# Side-chain substitutions in a minibinder for a Rothia NIPSNAP protein

The target is a NIPSNAP domain-containing protein from Rothia.

Target sequence: MSSDASDRESEQNSQFGAEKETAPVVEMVRFRVIAGQEAAAREWVAYLRDHPTQFRETMIPERMQVETILSDEQEDRLHLTWFSVQLPGGAPVQDSEHELDRIHLDYWHRCIDPDWGPQRLTPEIFMTSEPVQRAFEQ

Starting binder sequence: ARFLTPPEYARELVVFVRRELKADSPASAEFIRERAERFLRYKADDPEFAETVAQLREILRQV

Structure prediction before any mutation:
């Protein structure tokens, strides 16, 4: 039977050539921290960093494949940026049963300035090496 | 630990305000009321958030 060749071609599909419903969604979104809440925001990031197993557990129901949180300061204001690669069909973070996400959302309400932005960047290119692409297709 | 989009934040804010105002803590209630009032100040005239604005106004009226 020749199904192996067909399966290999499916496994070698382009990283962003998949159908719209199966293609990864790449996002980069920058938020501003409320003035005066910078210490709480640093505490928040440290909490997430220090609980990597629990963090990874939240990514499963979200179908989150890559999640990176970056910071920068501009004009003495702290900003936090999410860069994410997520498959479609994941559960929203508001519905999470994970304690880490409850704490995450509590920090969100405390720290993120709802009156600013967010600034959303448009991804123009997202490229992975072949081994990483294969991991995405599993 | 995904980020919240502005619409997601608005929906979560309504849930959060309802839940936390029942906590009876004076410090907690003051913070929560300020979060809701700030949203109202910024978004009261934005039609995308008209439902959230209405819900937050009703909640604040009850407390």
């Amino acid at each position: 039977m020749s199904s192996d060749a067909s399966d290999r071609e499916s496994e070698q599909n382009s990283q962003f050539g998949a159908e719209k419903e199966t293609a990864p969604v790449v996002e980069m979104v920058r938020f501003r921290v409320i003035a005066g809440q910078e210490a709480a925001a640093r505490e928040w990031v440290a909490y997430l960093r220090d609980h990597p197993t629990q963090f990874r557990e939240t990514m499963i129901p979200e179908r989150m494949q890559v999640e990176t949180i970056l910071s920068d300061e501009q004009e003495d204001r702290l900003h936090l940026t999410w860069f994410s690669v997520q498959l479609p069909g994941g559960a929203p973070v508001q519905d999470s049963e994970h304690e880490l996400d409850r704490i995450h959302l509590d920090y969100w309400h405390r720290c993120i300035d709802p009156d600013w932005g967010p600034q959303r960047l448009t991804p123009e290119i997202f490229m992975t090496s072949e081994p990483v692409q294969r991991a995405f297709e599993q | 630990a995904r980020f919240l989009t502005p619409p997601e934040y608005a929906r979560e804010l309504v849930v959060f305000v309802r839940r936390e105002l029942k906590a009876d803590s004076p410090a907690s209630a003051e913070f929560i009321r300020e979060r809701a009032e700030r949203f109202l100040r910024y978004k009261a005239d934005d039609p995308e958030f008209a439902e959230t604005v209405a819900q937050l106004r009703e909640i604040l009226r009850q407390v």

All structures and effects on binding described here are predictions from computed models, not measurements.

## Design 1: Phe3→Leu and Arg38→Ser

In the starting binder, the first parent, Phe3 lies in the N-terminal loop against target Glu27, Val29, Phe31, Trp82 and Trp108. Arg38, in helix 2, forms salt bridges with target Asp113 and Asp115.

The calculation disfavors the pair, and the parent is kept. The variant cannot be placed reliably on the target. Losing either the aromatic ring or the charge pairing could be responsible.

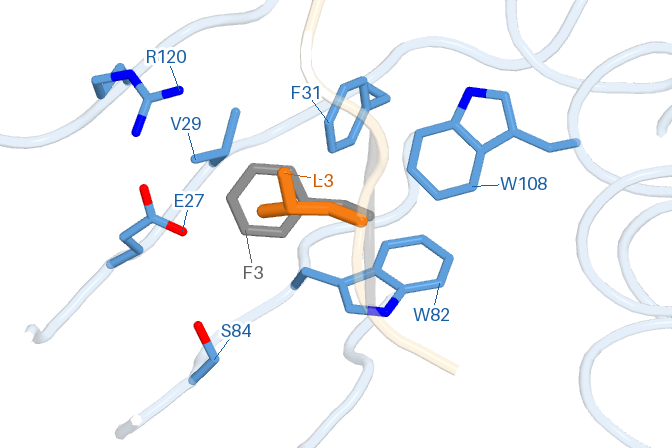
Phe3→Leu near target Val29, Phe31, Trp82 and Trp108, with the old side chain gray, the new one orange and target residues blue. Here and below, any dashes link polar atoms that lie close in one sampled model; the discussion ignores those that don't recur across predictions.

## Design 2: Pro6→Ala and Leu13→Lys

Both substitutions fall in helix 1, where Pro6 grazes target Pro118 and Leu13 just reaches target His109.

This design is also disfavored, and its position on the target is uncertain. Such light contacts explain little, although a lysine in place of leucine might disturb the binder's own packing.

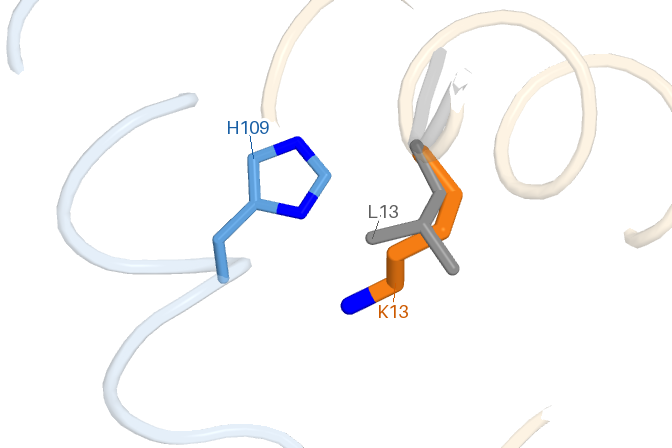
Leu13→Lys beside target His109.

## Design 3: Ala1→Thr and Phe3→Ser

Ala1 rests against target Phe55 and His104, and its backbone hydrogen-bonds to Thr58, Glu62, Trp82, Asp101 and His104. Binder Phe3 occupies the neighboring aromatic pocket.

The substitutions are disfavored and yield no dependable model of the complex. A small, polar serine probably leaves the pocket unfilled, but the effect of threonine cannot be separated out.

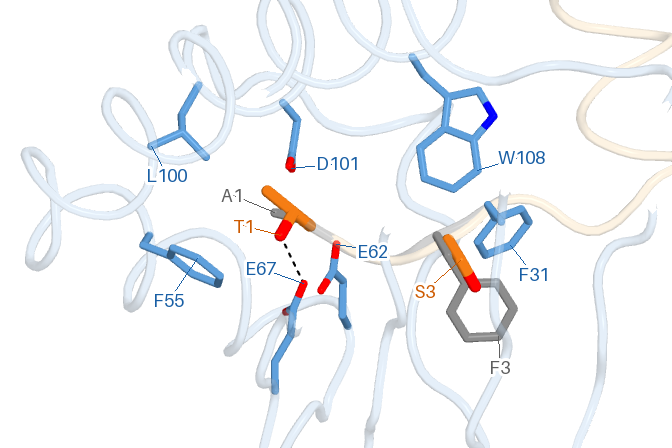
Ala1→Thr and Phe3→Ser among target Phe31, Phe55, Glu62, Asp101 and Trp108.

## Design 4: Glu12→Arg and Lys43→Arg

Glu12, in helix 1, lies against target Gln94 and His109. Lys43, in helix 2, has no lasting contact with the target.

The calculation is indifferent, so the parent stays. Arg12 touches only target His109, Arg43 finds no partner, and binder Arg38 loses its packing against target Asp115. Tolerance of this reversal suggests that position 12 does not need a negative charge.

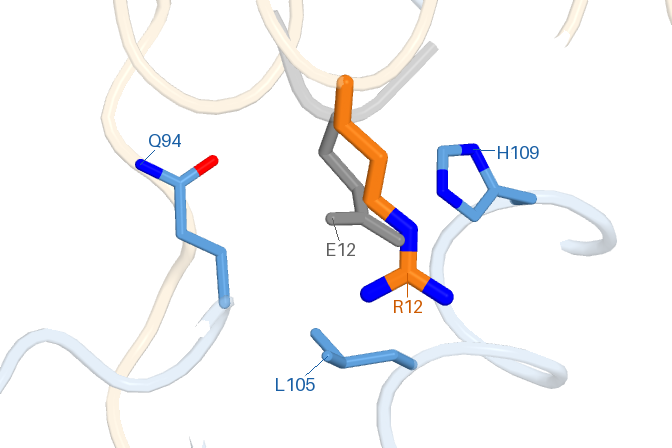
Glu12→Arg with target Gln94, Leu105 and His109.

## Design 5: Thr5→Val and Glu8→Arg

Thr5, in the loop, brushes target Arg120, while Glu8, in helix 1, leans on target Gln94.

This combination is strongly disfavored, and no reliable binding arrangement emerges. Valine removes a hydroxyl that might stabilize the start of the helix, and arginine reverses a charge at the interface. Either could contribute.

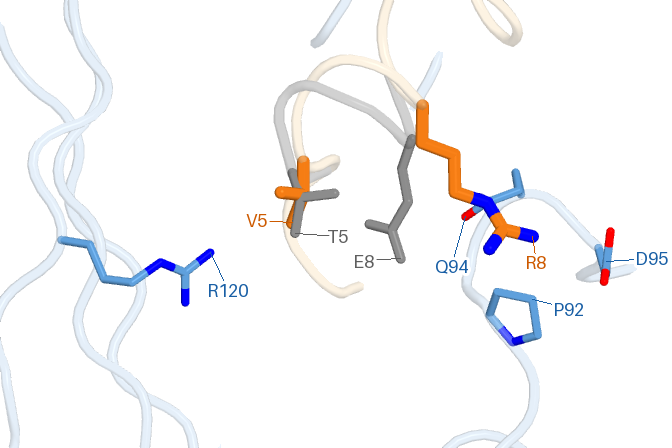
Thr5→Val and Glu8→Arg near target Pro92, Gln94, Asp95 and Arg120.

## Design 6: Phe3→Val and Lys43→Arg

The ring of Phe3, which contacts target Phe31, Trp82 and Trp108, gives way to a short, branched side chain. Binder Lys43 has no steady target partner.

The calculation disfavors the design and leaves its placement unresolved. Because Lys43→Arg is part of the neutral pair in design 4, valine is the likelier cause, perhaps being too small for the pocket.

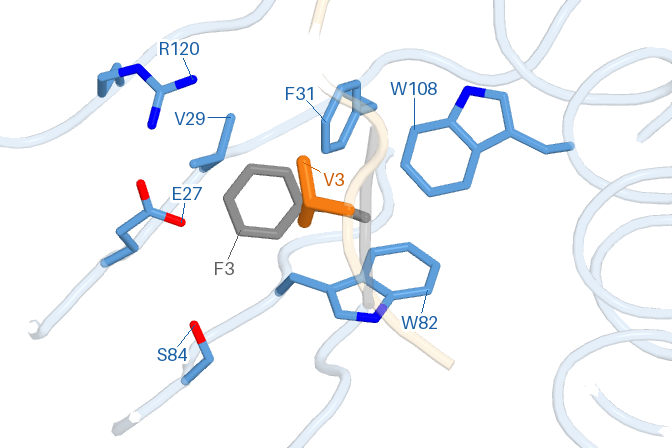
Phe3→Val among target Val29, Phe31, Trp82 and Trp108.

## Design 7: Ala1→Pro and Glu12→Ser

Ala1 sits against target Phe55 and His104 within a network of backbone hydrogen bonds. Binder Glu12 touches target Gln94 and His109.

The pair is favored by the calculation, and this design becomes the parent. Pro1 adds contacts with target Leu48 and Leu100, keeping only the hydrogen bond to Trp82. Ser12 hydrogen-bonds to target His109. Elsewhere, binder Arg35 gains a bond to the His109 backbone and Arg38 meets target Pro114, while Arg2 loses its backbone bond to target Glu62. Burial of the nonpolar proline ring and the new serine bond are both plausible sources of the gain.

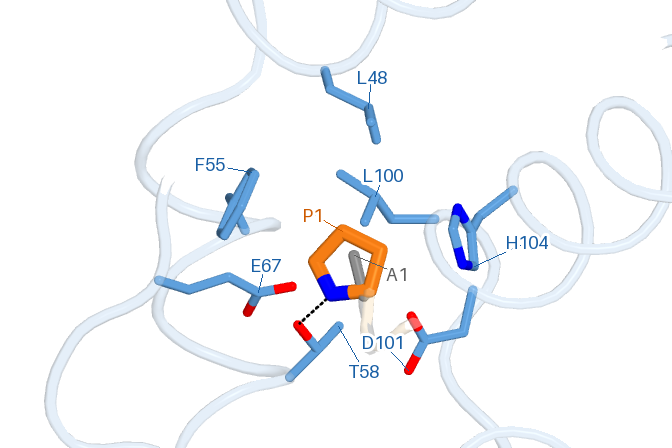
Ala1→Pro with target Leu48, Phe55, Leu100 and His104.

## Design 8: Phe3→Glu and Ser12→Glu

In the new parent, Phe3 still fills the pocket bordered by target Glu27, and Ser12 bonds to target His109.

The calculation strongly disfavors the two glutamates and gives no trustworthy complex. A carboxylate is probably costly to bury among aromatic rings and beside another acid. Giving up the serine may add to that cost.

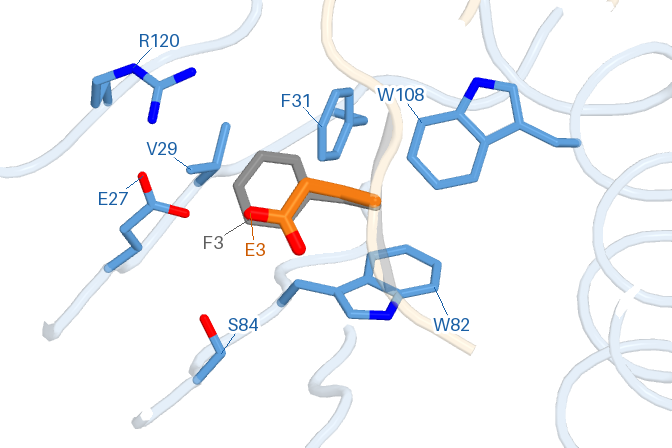
Phe3→Glu near target Glu27, Phe31, Trp82 and Trp108.

## Design 9: Pro1→Val and Arg2→Met

Pro1 contacts target Leu48, Phe55, Leu100 and His104. Its loop neighbor Arg2 forms a salt bridge with target Glu27, hydrogen-bonds to Gln86 and lies along Met64 and Val93.

The variant is neither favored nor disfavored, and is not carried forward. Val1 loses the leucine contacts but makes backbone bonds to target Thr58, Glu62, Glu67 and His104. Met2 preserves the nonpolar contacts and the backbone bonds to target Glu67 and His104. The salt bridge appears dispensable, unless valine compensates for it.

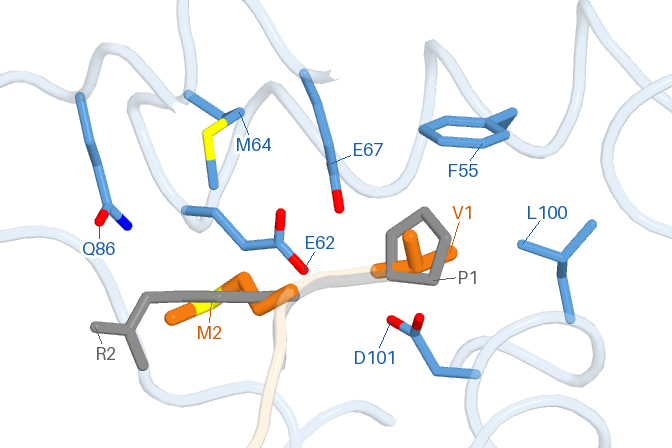
Pro1→Val and Arg2→Met among target Phe55, Glu62, Met64, Glu67 and Gln86.

## Design 10: Glu8→Arg and Arg41→Met

Glu8 rests on target Gln94, whereas Arg41, in helix 2, makes no persistent target contact.

Relative to the parent, the design is disfavored. Arg8 reaches target Pro92 as well as Gln94, but binder Arg2, Arg35 and Arg38 lose contacts with target Glu67, His109 and Pro114, respectively. Together with design 5, this suggests that arginine at position 8 unsettles the interface, although it is never tested alone.

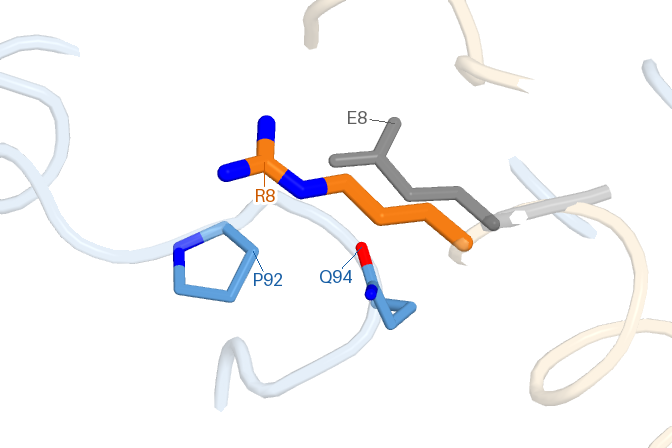
Glu8→Arg beside target Pro92 and Gln94.

## Design 11: Arg2→Lys and Arg41→Gly

The side chain of Arg2 engages target Glu27 and Gln86. Binder Arg41 has no regular partner on the target.

These substitutions are strongly disfavored. Lys2 pairs instead with target Glu62 and Asp101 and presses against Phe55, while Pro1 loses target Leu48, Phe55 and its bond to Trp82. Lysine seems to compete for the proline's site, and glycine may also weaken helix 2.

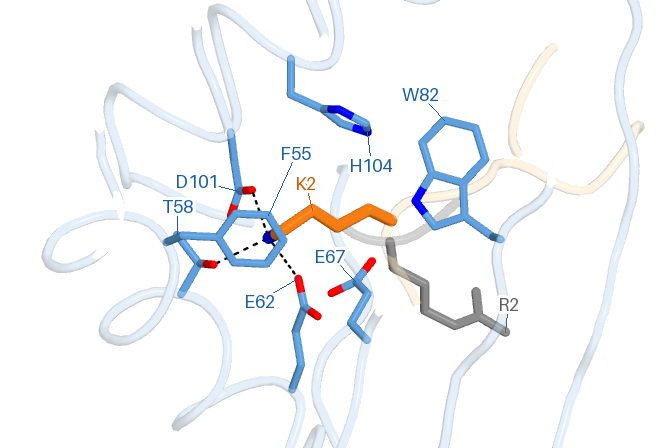
Arg2→Lys with target Phe55, Thr58, Glu62 and Asp101.

## Design 12: Phe3→Glu and Arg35→Asn

Phe3 lies in the aromatic pocket. Arg35, in helix 2, hydrogen-bonds to the backbone of target His109 and Arg110.

The calculation disfavors this variant. Glu3 still touches the pocket's rings but sits close to the like charge of target Glu27, and binder Arg2 loses its links to Glu27 and Gln86. Asn35 touches target His109 without the backbone bonds. Charge repulsion and the shorter reach of asparagine may both matter.

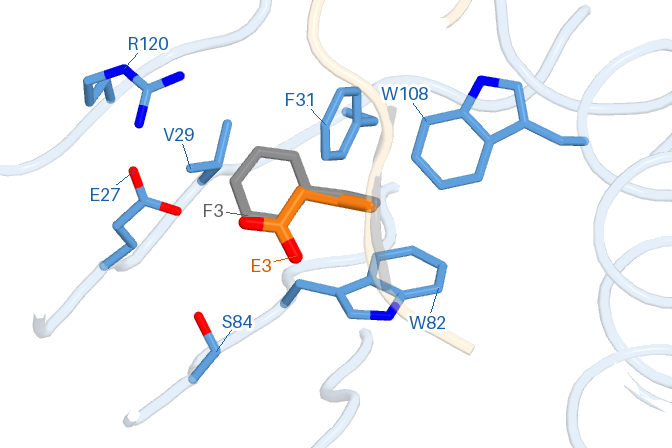
Phe3→Glu among target Glu27, Phe31, Trp82 and Trp108.

## Design 13: Pro1→Lys and Arg38→Thr

Pro1 nestles among target Leu48, Phe55 and Leu100. Binder Arg38 touches target Ile34 and Pro114 and pairs with Asp113 and Asp115.

The design is strongly disfavored, with no credible placement on the target. Lysine may be too long and polar for the proline's site, and threonine cannot form the salt bridges.

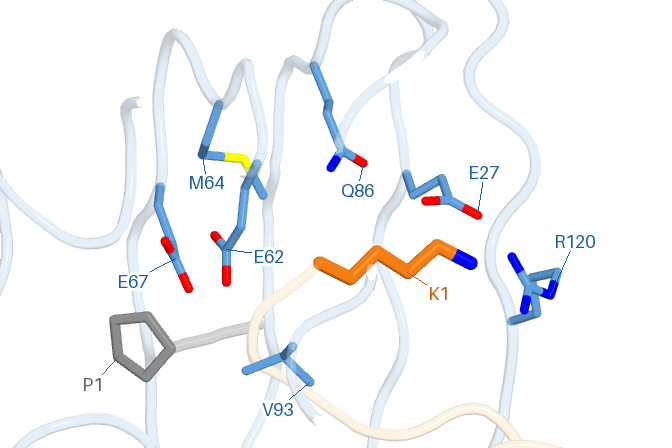
Pro1→Lys, laid onto the parent's pose, near target Glu27, Glu62, Met64 and Glu67.

## Design 14: Phe3→Leu and Arg19→Trp

Phe3 spans its pocket, touching target Glu27 as well as the nonpolar lining. Arg19, in helix 1, forms a salt bridge with target Asp106.

Here too the calculation strongly disfavors the change. Leu3 stays in the pocket but no longer reaches Glu27, and Trp19 makes no stable target contact. Binder Pro1 and Arg2 lose backbone bonds to target Trp82 and Glu67. A smaller residue at position 3 may loosen the whole loop, though the share due to Trp19 is unknown.

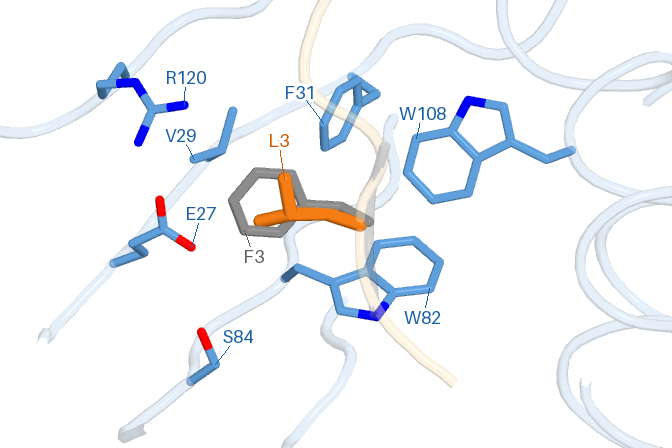
Phe3→Leu with target Glu27, Val29, Phe31, Trp82 and Trp108.

## Design 15: Arg2→Ser and Glu8→Gln

The Arg2 side chain contacts target Glu27, Met64, Gln86 and Val93, and binder Glu8 touches target Gln94.

The calculation shows no clear preference, and the parent is retained. Ser2 hydrogen-bonds to target Glu62 and keeps the backbone bonds to Glu67 and His104, while Gln8 still meets target Gln94. As in design 9, the backbone at position 2 seems to matter more than its charge.

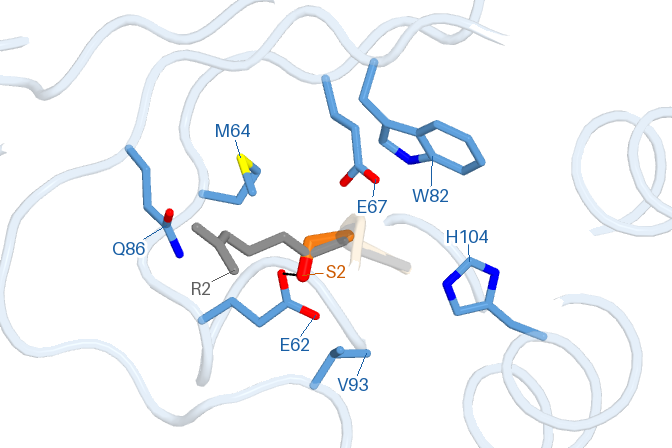
Arg2→Ser near target Glu62, Met64, Glu67 and His104.

## Design 16: Arg2→Lys and Phe31→Leu

Arg2 pairs with target Glu27. The binder's own Phe31, in helix 2, lies against target Arg110.

This pair is disfavored. Leu31 maintains the Arg110 contact, but Lys2 again turns toward target Glu62 and Asp101, and Pro1 loses the same contacts as in design 11. The recurrence with a different accompanying substitution points to lysine as the cause.

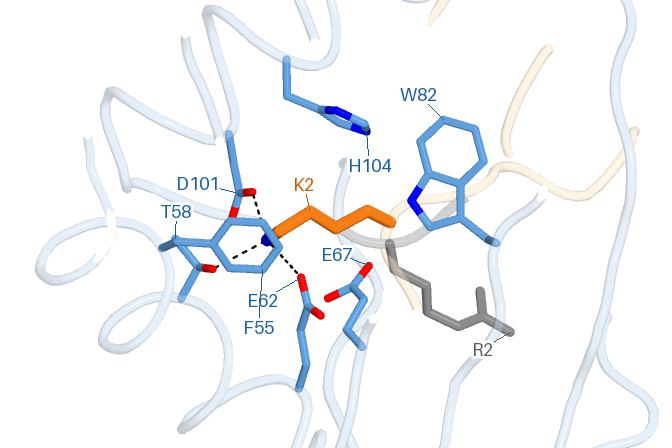
Arg2→Lys among target Phe55, Glu62, Trp82 and Asp101.

## Design 17: Tyr9→Phe and Tyr42→Ala

Tyr9, in helix 1, contacts target Trp108, His109 and Pro114. Tyr42, in helix 2, touches and hydrogen-bonds to target Asp115.

The calculation strongly favors this design, which becomes the parent. Phe9 keeps the tyrosine's contacts and adds target Ile112, and Ala42 touches Asp115 without the hydrogen bond. Binder Arg35 and Phe39 gain contacts with target Ile34 and Pro114, respectively. Removing a hydroxyl and a bulky ring may let both helices settle onto this largely nonpolar patch, but neither substitution can be credited alone.

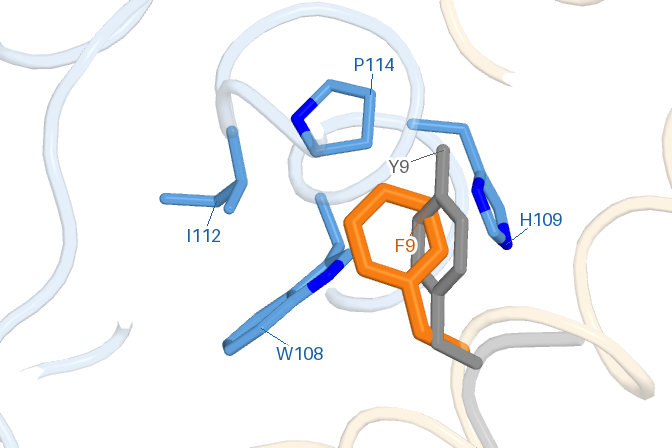
Tyr9→Phe with target Trp108, His109, Ile112 and Pro114.

## Design 18: Phe16→Gln and Glu37→Gly

Phe16, in helix 1, covers target Asp106 and His109. Glu37, in helix 2, has no consistent target contact.

The result is neutral in the calculation, so the parent stands. Gln16 keeps the His109 contact and hydrogen-bonds to Asp106, and binder Phe31 now reaches His109 too. However, Arg19 loses its salt bridge to target Asp106, and Pro1 its bond to target Trp82. The gains and losses may roughly cancel.

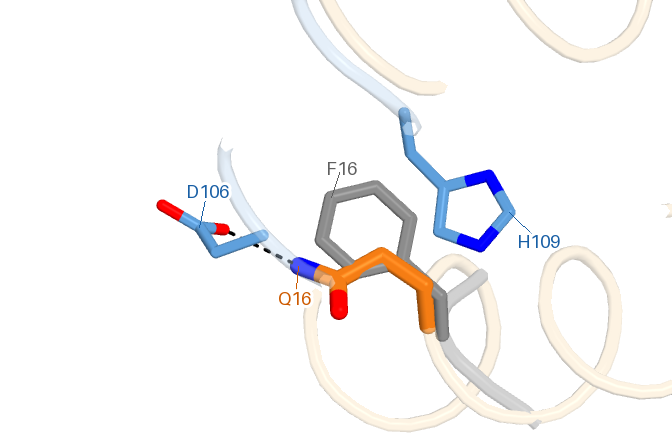
Phe16→Gln beside target Asp106 and His109.

## The final binder

Design 17 is the best overall, carrying Ala1→Pro, Tyr9→Phe, Glu12→Ser and Tyr42→Ala. The calculation strongly favors it over the starting binder and predicts its interface with confidence.

Final sequence: PRFLTPPEFARSLVVFVRRELKADSPASAEFIRERAERFLRAKADDPEFAETVAQLREILRQV

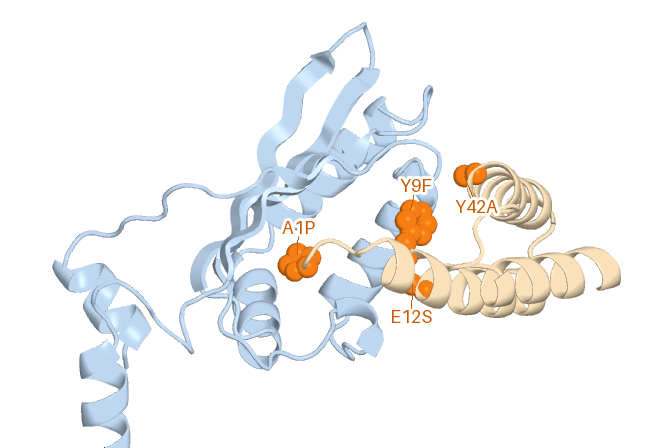
The whole final complex, with the target pale blue, the binder pale orange and side chains that differ from the start as orange spheres.

## What this target wants from a binder

Because the substitutions come in pairs, preferences at single positions are inferences. The predictions favor an N-terminal loop anchored by Phe3 among target Val29, Phe31, Trp82 and Trp108. Every design with leucine, valine, serine or glutamate there is disfavored. Position 1 suits a compact nonpolar residue, such as proline or valine, against target Phe55 and His104. Position 2 supplies backbone bonds to target Glu67 and His104 and accepts arginine, methionine or serine.

Along the helices, the predictions favor Phe9 against target Trp108, Ile112 and Pro114, together with a small residue at position 42. Ser12 and Arg35 provide hydrogen bonds to target His109, and position 16 accepts phenylalanine or glutamine. Both designs that replace Arg38 are disfavored, but each also alters the loop, and the final model shows it against target Ile34 and Pro114 without its earlier salt bridges.

Although the target site is rich in acidic residues, no design that adds positive charge improves predicted binding. The predictions argue against lysine at positions 1 and 2, arginine at position 8 and, most consistently, a smaller or charged side chain in place of Phe3.